Designing a minibinder against a Clostridium GIY-YIG domain protein

The chemical problem at this site on a GIY-YIG domain-containing protein from Clostridium was to cover a mixed surface. Aromatic, methionine and leucine side chains lay beside charged residues and loop backbone with hydrogen-bonding groups to satisfy. Nothing was measured here: all structures and outcomes came from computational prediction.

Target sequence: MNKLEEKKCYKEYHKNYYKENKEYFKDYYKNYYLKNKEKMKENHQKYLDSNKGEFVYFHLDKDGEVLYVGSYLDRPIEERQSAHLTGNSNLKMTAEEYKEKYGLDKIIYKDYFGFMFNLDELHFVENYFIEKYKPILNKVRPKFNEDNFALKKEGLEYMAEAMFIQEFDMGKYFKGDVA

Starting binder, 65 residues: SREEERRTEEEVKRYIREVAREGDKPPPEREYRFADEMSEKYPDNPEIQFYVRILRGLLELYSSR

Computed backbone of the complex, before any changes:
Amino acid sequence: MNKLEEKKCYKEYHKNYYKENKEYFKDYYKNYYLKNKEKMKENHQKYLDSNKGEFVYFHLDKDGEVLYVGSYLDRPIEERQSAHLTGNSNLKMTAEEYKEKYGLDKIIYKDYFGFMFNLDELHFVENYFIEKYKPILNKVRPKFNEDNFALKKEGLEYMAEAMFIQEFDMGKYFKGDVA
Amino acid sequence: SREEERRTEEEVKRYIREVAREGDKPPPEREYRFADEMSEKYPDNPEIQFYVRILRGLLELYSSR
């Protein structure tokens, strides 16, 4: 597994951080995911069965554009996505409606459980990605108070980008469509 | 040794949290040495390698800037 950003020049930091993390993220995630798929699934399921997560998740269209960014603290990722995909969330669409109206294709997420983000920090990371991707379905920004951060802001941004992606299995929400 | 590897992964995460909490606090030689030792001891553990990489990235972020 083999490679981030601040004081000297904010402009240089922001530019380099984005470039390096974008390429690293894409290449690393692809290779790591493909190589470690089954082991990661087993380890993650064990975690969900015994502990709560610290999630930021992304709803993607078929072109990979980010439709919606959300976060979920101390609860299972499936609980939040089930609400989104059965019409029981602020998005107010079933999975079929979501696919038809906006082209929903994939849900991915990052689990920050080992970093122990508090709620303000998790909301900051959610907002960081909302600002980055400007998803069309996010109408309201998460609220957070930086005075409550235990971790430095630049470190939060680095860690936000550095965590690997996992995919949420949407299959059961499209049973009639997947055949 | 799976338990040992799990404990090591958690310890690397603890170092990550400490570095992220403290920021640009010099000198991070202990943390770099820890990262190197864990990388060398567990070369075939992808989770440890991944978190060591995050730790090094944070150290670089704060040490140079």

At the start, the binder's first helix lay against the target's loops around F115 and L151. Its third helix ran along the target helix spanning E154 to A162 and reached M163 and F164. All edits below were made in the binder, each trial starting from the running best.

Trial 1 changed F to E at position 50, and when this was modeled, the complex was stabilized. In the third helix, F50 had packed against target M163 and F164, whereas E50 kept only F164. Binder Y51 also reached F164, and binder K13 gained contact with target F115 and a hydrogen bond to the F113 backbone. Removing the ring may have let the binder settle more closely. This became the running best.

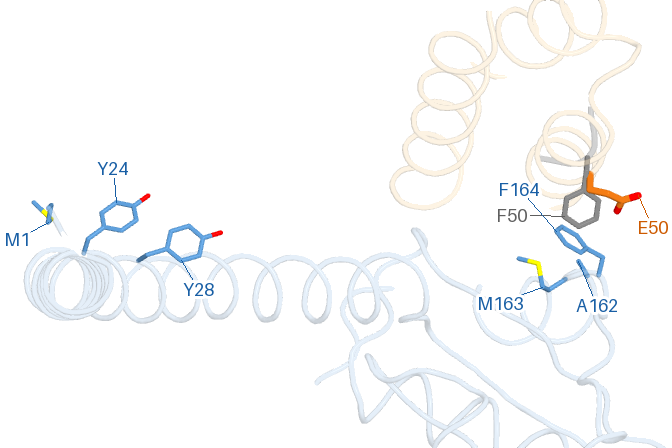
F to E at position 50 near target A162, M163 and F164, with the old side chain gray, the new one orange and target residues blue. Throughout, dashed lines are the polar contacts of just the one model drawn; only those that persist from model to model count as bonds in the text.

Trial 2 changed R to Q at position 21, G to N at 23, R to Q at 53 and L to A at 61. As I saw it, this was a large loss for predicted binding. Binder R21 and G23 had only grazed the target loop around K152, while R53 had hydrogen-bonded to the target's A162 backbone and L61 had rested on target E154. The variant could not be placed reliably, and no one edit could be blamed.

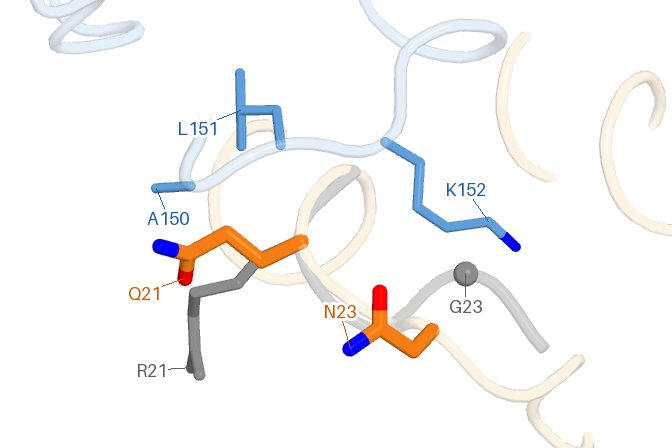
R to Q at position 21 and G to N at 23, near target A150, L151 and K152.

In trial 3 the binder was modified by I to W at position 16, and its predicted affinity fell sharply. Binder I16, in the first helix, had packed against target F115. With tryptophan there was no dependable binding mode, suggesting that the space suited a compact hydrophobic side chain but could not hold an indole.

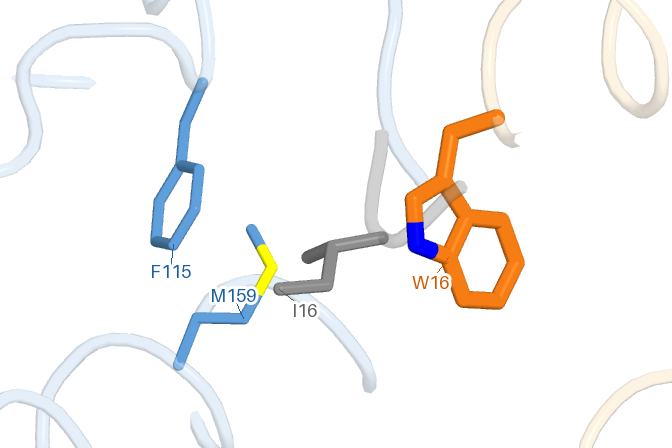
I to W at position 16, overlaid on the earlier pose with target F115 and M159.

Trial 4 combined E to Q at position 50, Y to H at 51, I to T at 54 and R to F at 65. The modeled complex was strongly destabilized. Binder E50, Y51 and I54 had together covered target F115 and A162 to F164, and R65 had formed a salt bridge with target E154. Smaller, more polar residues at 51 and 54 plausibly covered that greasy patch poorly, but the uncertain placement left this an inference.

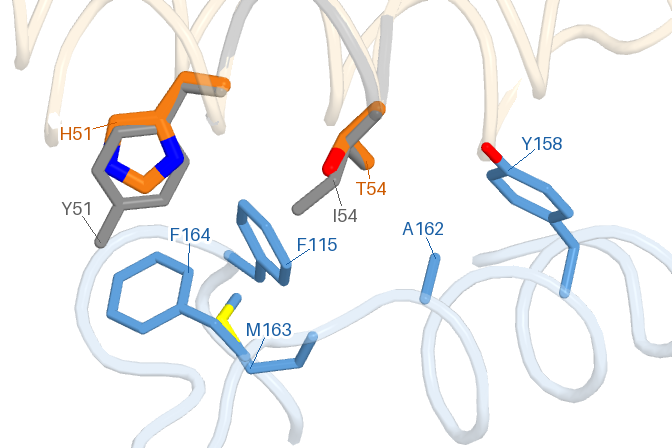
I to T at position 54 and Y to H at 51, overlaid on the earlier pose with target F115, A162, M163 and F164.

Trial 5 made I to E at position 16, L to Q at 58, Y to L at 62 and R to Q at 65, which I read as a heavy loss for computed binding. Binder I16 had touched target F115, and L58 had packed on target Y158 and M159. Binder Y62 had hydrogen-bonded to the target's G155 backbone, and R65 had paired with E154. No convincing complex emerged, perhaps because polar groups at 16 and 58 would have to shed water to face nonpolar partners.

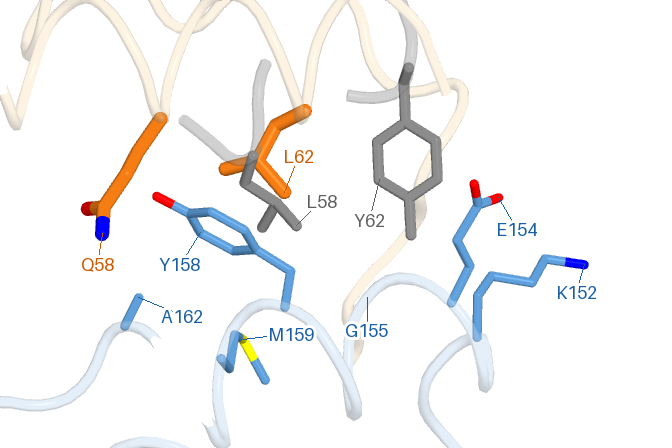
L to Q at position 58 and Y to L at 62, overlaid on the earlier pose with target G155, Y158 and M159.

With E to R at position 10, R to L at 14 and R to G at 53 in trial 6, predicted affinity held about steady. Binder position 10 stayed clear of the target, and L14 newly brushed target G114 and M116. G53 gave up the hydrogen bond to target A162 and only skimmed Y158. Binder R17 traded its bond to the target's G114 backbone for bonds to F115 and M116, and gained packing on L151. The A162 bond therefore seemed dispensable, or was compensated. The running best was unchanged.

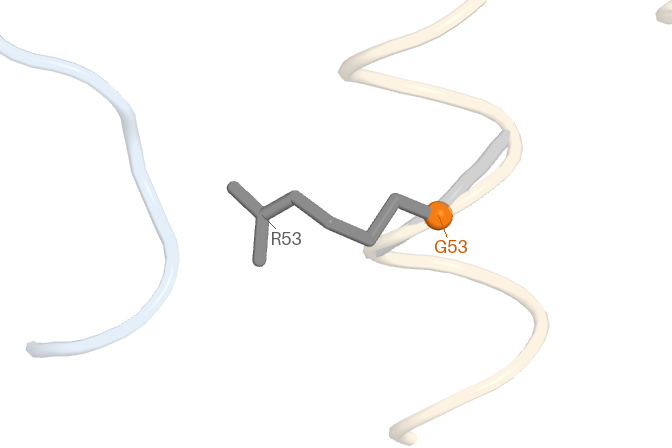
R to G at position 53, with the old binder overlaid on the new pose and no target residue near enough to draw.

When trial 7 was modeled, with K to Y at position 13, A to L at 20, R to Y at 53 and G to L at 57, the complex was greatly destabilized. Binder K13 and R53 had bonded to target backbone, and G57 had lain just within reach of target Y158. Binder A20 had nestled against target L151 and M159, close enough for a backbone-to-backbone hydrogen bond with K152. Extra bulk there could have forced the chains apart, though the variant gave no trustworthy arrangement to check.

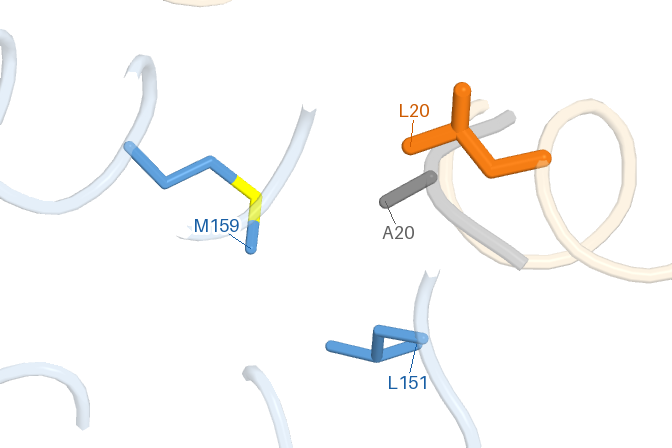
A to L at position 20, overlaid on the earlier pose with target L151 and M159.

Trial 8, R to F at position 21, was to my eye a major loss for predicted binding. Binder R21 had made only glancing contact with target A150 to K152, and F21 packed against A150 and L151. However, the binder shifted: its K13 lost target F113 and F115, and its A20 lost the backbone bond to target K152. The new hydrophobic contact apparently cost more than it returned.

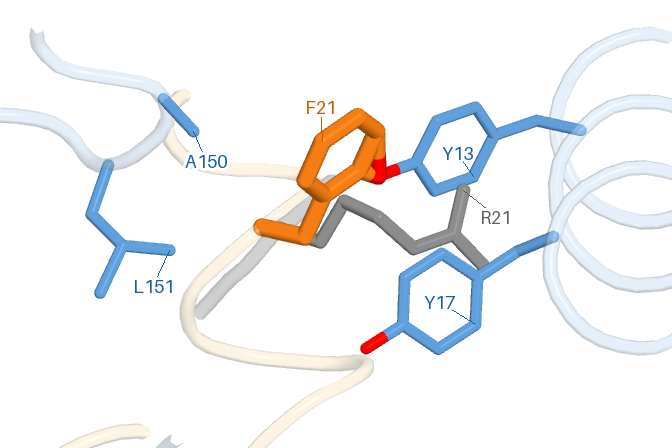
R to F at position 21 near target A150 and L151, with the old binder overlaid on the new pose.

Trial 9 introduced Y to H at position 51, R to G at 53 and R to Q at 65, and computed affinity fell. H51 kept target F115 and F164 but lost M163. G53 lacked the bond to target A162, Q65 lacked the salt bridge to E154, and binder R17 let go of the target's G114 backbone. Since G53 had been tolerated in trial 6, suspicion fell on the smaller ring at 51 or the lost charge at 65.

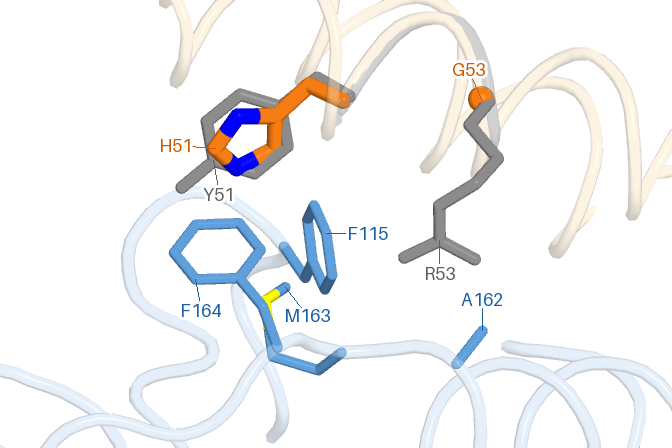
Y to H at position 51 and R to G at 53, with target F115, A162, M163 and F164.

Trial 10 combined R to L at position 14, Y to F at 62 and R to Q at 65, and the modeled complex was stabilized. Without the hydroxyl, F62 packed against target K152 and G155 instead of hydrogen-bonding to G155. Q65 again gave up the salt bridge, which thus appeared unnecessary. The binder moved, bringing its previously free L14 against target H44 and its E10 against target L48. Binder R17 exchanged its bond to target G114 for one to the F115 backbone and packed on L151. Credit could not be divided, and all three edits entered the running best.

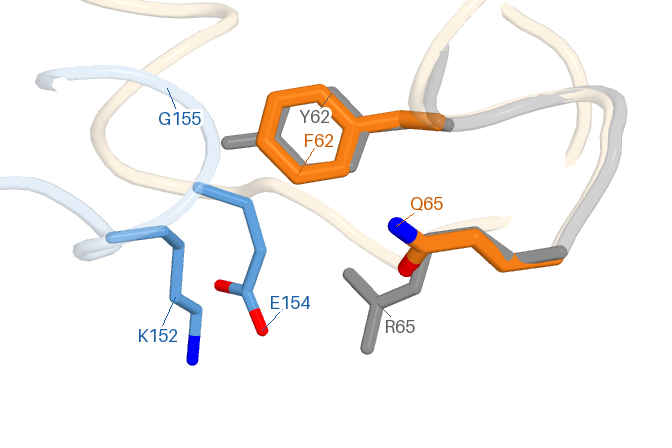
Y to F at position 62 and R to Q at 65 near target K152, E154 and G155, with the old binder overlaid on the new pose.

Trial 11 changed R to E at position 2, P to A at 26, M to Q at 38 and S to A at 63, which I counted as a gain for predicted binding. None of these positions touched the target consistently before or after, and binder E10 lost its contact with target L48. The contacts did not explain the gain. All four edits were carried into the running best.

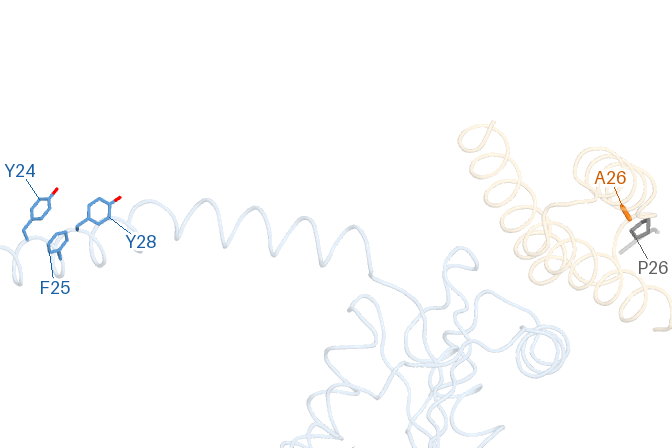
P to A at position 26, with target Y24, F25 and Y28.

Through E to L at position 22, Y to H at 51, R to G at 53 and I to V at 54, trial 12 lowered the predicted affinity. Binder position 22 grazed target K152 either way. H51 lost target F164, V54 lost M163 and G53 lost the A162 bond, while binder E50 gained a hydrogen bond to the target's F164 backbone. As in trial 9, histidine covered less of the hydrophobic patch than tyrosine, a likely contributor along with the shorter valine.

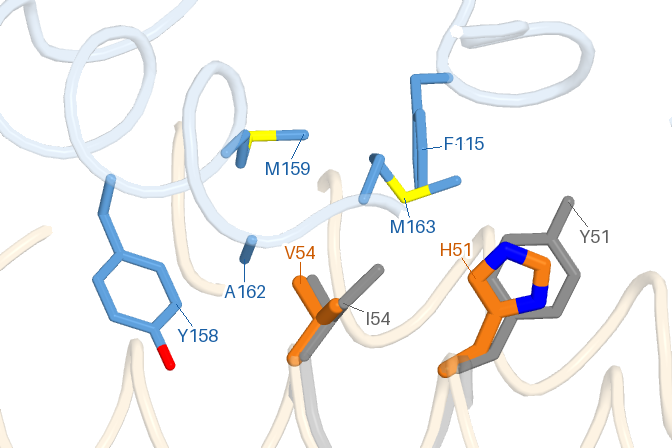
Y to H at position 51 and I to V at 54 near target F115, A162 and M163, with the old binder overlaid on the new pose.

When K to F at position 13, R to E at 17 and R to E at 53 were modeled in trial 13, the complex was severely destabilized. Binder K13 had hydrogen-bonded to the backbone of target F113, R17 to that of F115 and M116, and R53 to that of A162. Neither phenylalanine nor glutamate has a side chain suited to donating to backbone carbonyls, which may explain why no firm placement was found.

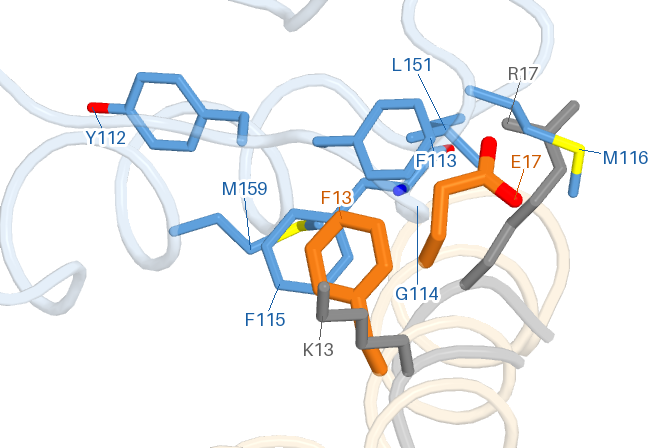
R to E at position 17 and K to F at 13, overlaid on the earlier pose with target F113 to M116 and L151.

Trial 14 made K to E at position 13, R to Y at 21, E to Q at 50 and R to Y at 53. I took it as a steep loss for modeled binding, with the binder's position left unresolved. Binder E50 had touched target F164, and R53 had bonded to A162. The set removed K13's hydrogen-bond donor from the target's F113 loop and put a ring beside target L151, as in trial 8. Either could have contributed.

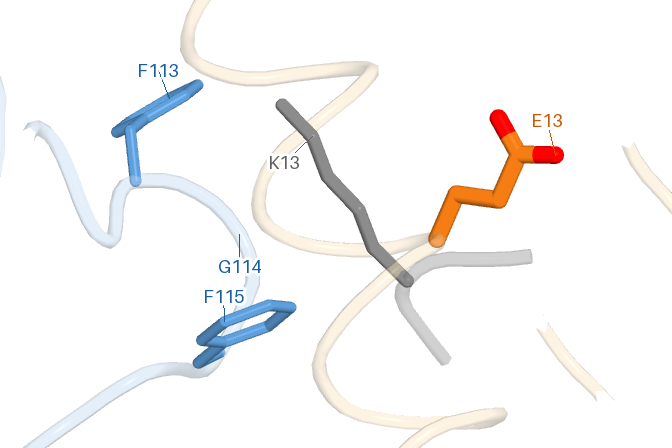
K to E at position 13, overlaid on the earlier pose with target F113, G114 and F115.

In trial 15 the binder received A to F at position 20, R to D at 21, E to S at 50 and L to Y at 61, and its expected affinity dropped sharply. Binder R21, E50 and L61 had met the site's edges at target A150 to K152, F164 and E154 respectively. A ring at position 20 probably could not fit where alanine met target L151 and M159, although no reliable complex was available to confirm it.

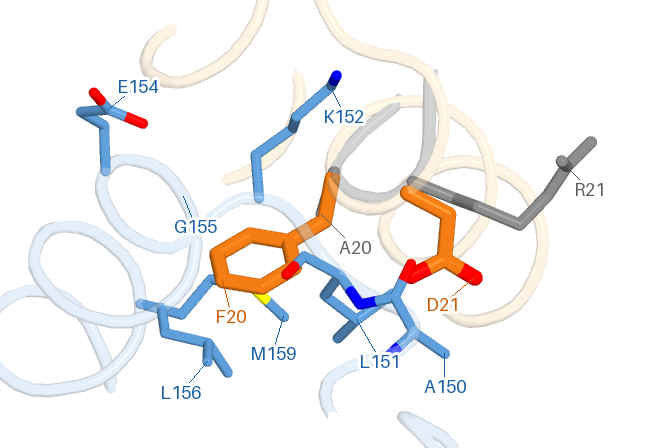
A to F at position 20 and R to D at 21, overlaid on the earlier pose with target L151, K152 and M159.

Trial 16 brought R to Y at position 53, L to H at 58 and L to R at 61, and the predicted complex was markedly destabilized. Binder R53 had bonded to target A162, L58 had fitted against target G155, Y158 and M159, and L61 had lain on E154. Arginine might have paired with that glutamate, but no credible docking appeared. Histidine may have matched leucine's nonpolar niche poorly.

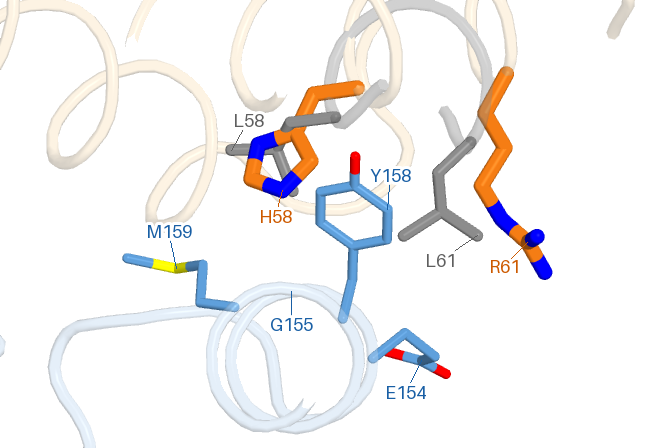
L to R at position 61 and L to H at 58, overlaid on the earlier pose with target E154, G155, Y158 and M159.

Trial 17 changed I to L at position 16, A to E at 20, L to F at 58 and L to F at 61, in my view a large loss for computed binding. The original residues had packed against target F115, L151, the Y158 region and E154 respectively, and the variant's placement was uncertain. Three edits stayed hydrophobic, so shape may have mattered, but a charge in A20's tight space could have been enough alone.

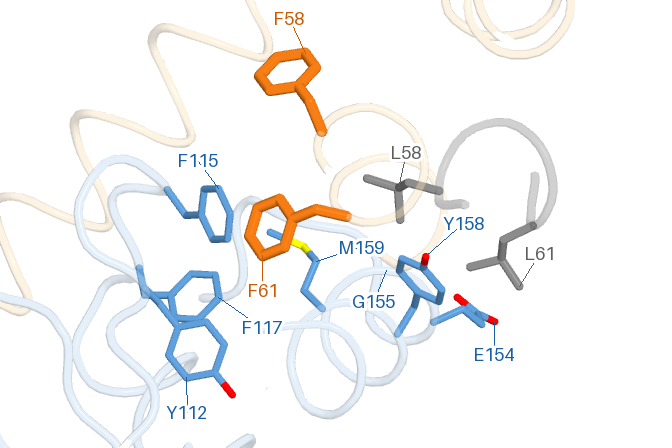
L to F at positions 58 and 61, overlaid on the earlier pose with target F115, E154, Y158 and M159.

With I to L at position 16, R to S at 17, G to P at 23 and L to F at 58 in trial 18, predicted affinity fell steeply. Binder I16 and L58 had packed on target F115 and the Y158 region, and G23 had skimmed K152. Serine was probably too short to reach R17's backbone partners, target F115 and M116, and proline could have strained the binder's loop. Without a well-defined complex, these causes could not be separated.

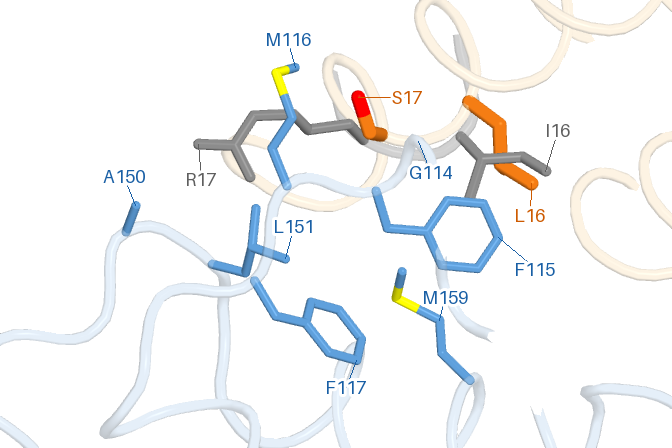
R to S at position 17 and I to L at 16, overlaid on the earlier pose with target F115, M116 and L151.

The best design overall came from trial 11 and carried the edits of trials 1, 10 and 11. Its predicted binding was far better than the starting binder's, and its interface was modeled with confidence.

Final binder: SEEEERRTEEEVKLYIREVAREGDKAPPEREYRFADEQSEKYPDNPEIQEYVRILRGLLELFASQ

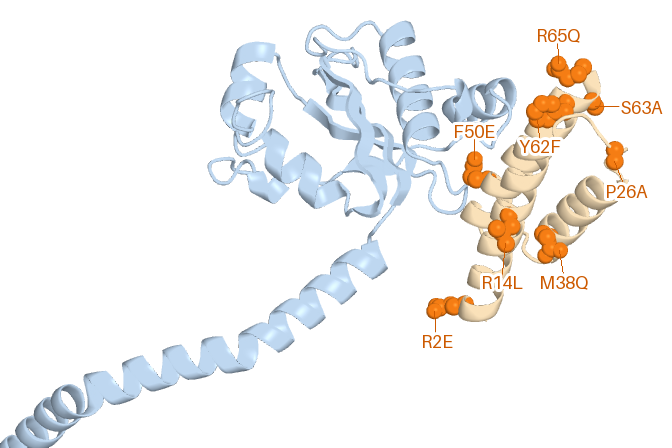
The final complex, with the target pale blue, the binder pale orange and side chains that differ from the start as orange spheres.

For this target, the predictions favored a closely fitted hydrophobic center: binder I16 on target F115, Y51 across F115, M163 and F164, I54 on A162 and M163, and L58 on G155, Y158 and M159. Around it they favored long hydrogen-bond donors, binder K13 and R17, for the target's F113 to M116 backbone, and a small A20 that allowed backbone pairing with target K152. At the edges, glutamate was preferred to phenylalanine at binder position 50, and L61 and F62 covered target E154, K152 and G155. The bond from binder R53 and the salt bridge from R65 appeared optional.

The clearest things to avoid, each tested alone, were tryptophan at binder position 16 and phenylalanine at 21. Only combined edits argued against enlarging A20, replacing K13, R17, L58 or L61, or making Y51 and I54 smaller or more polar, so those predicted preferences were less certain.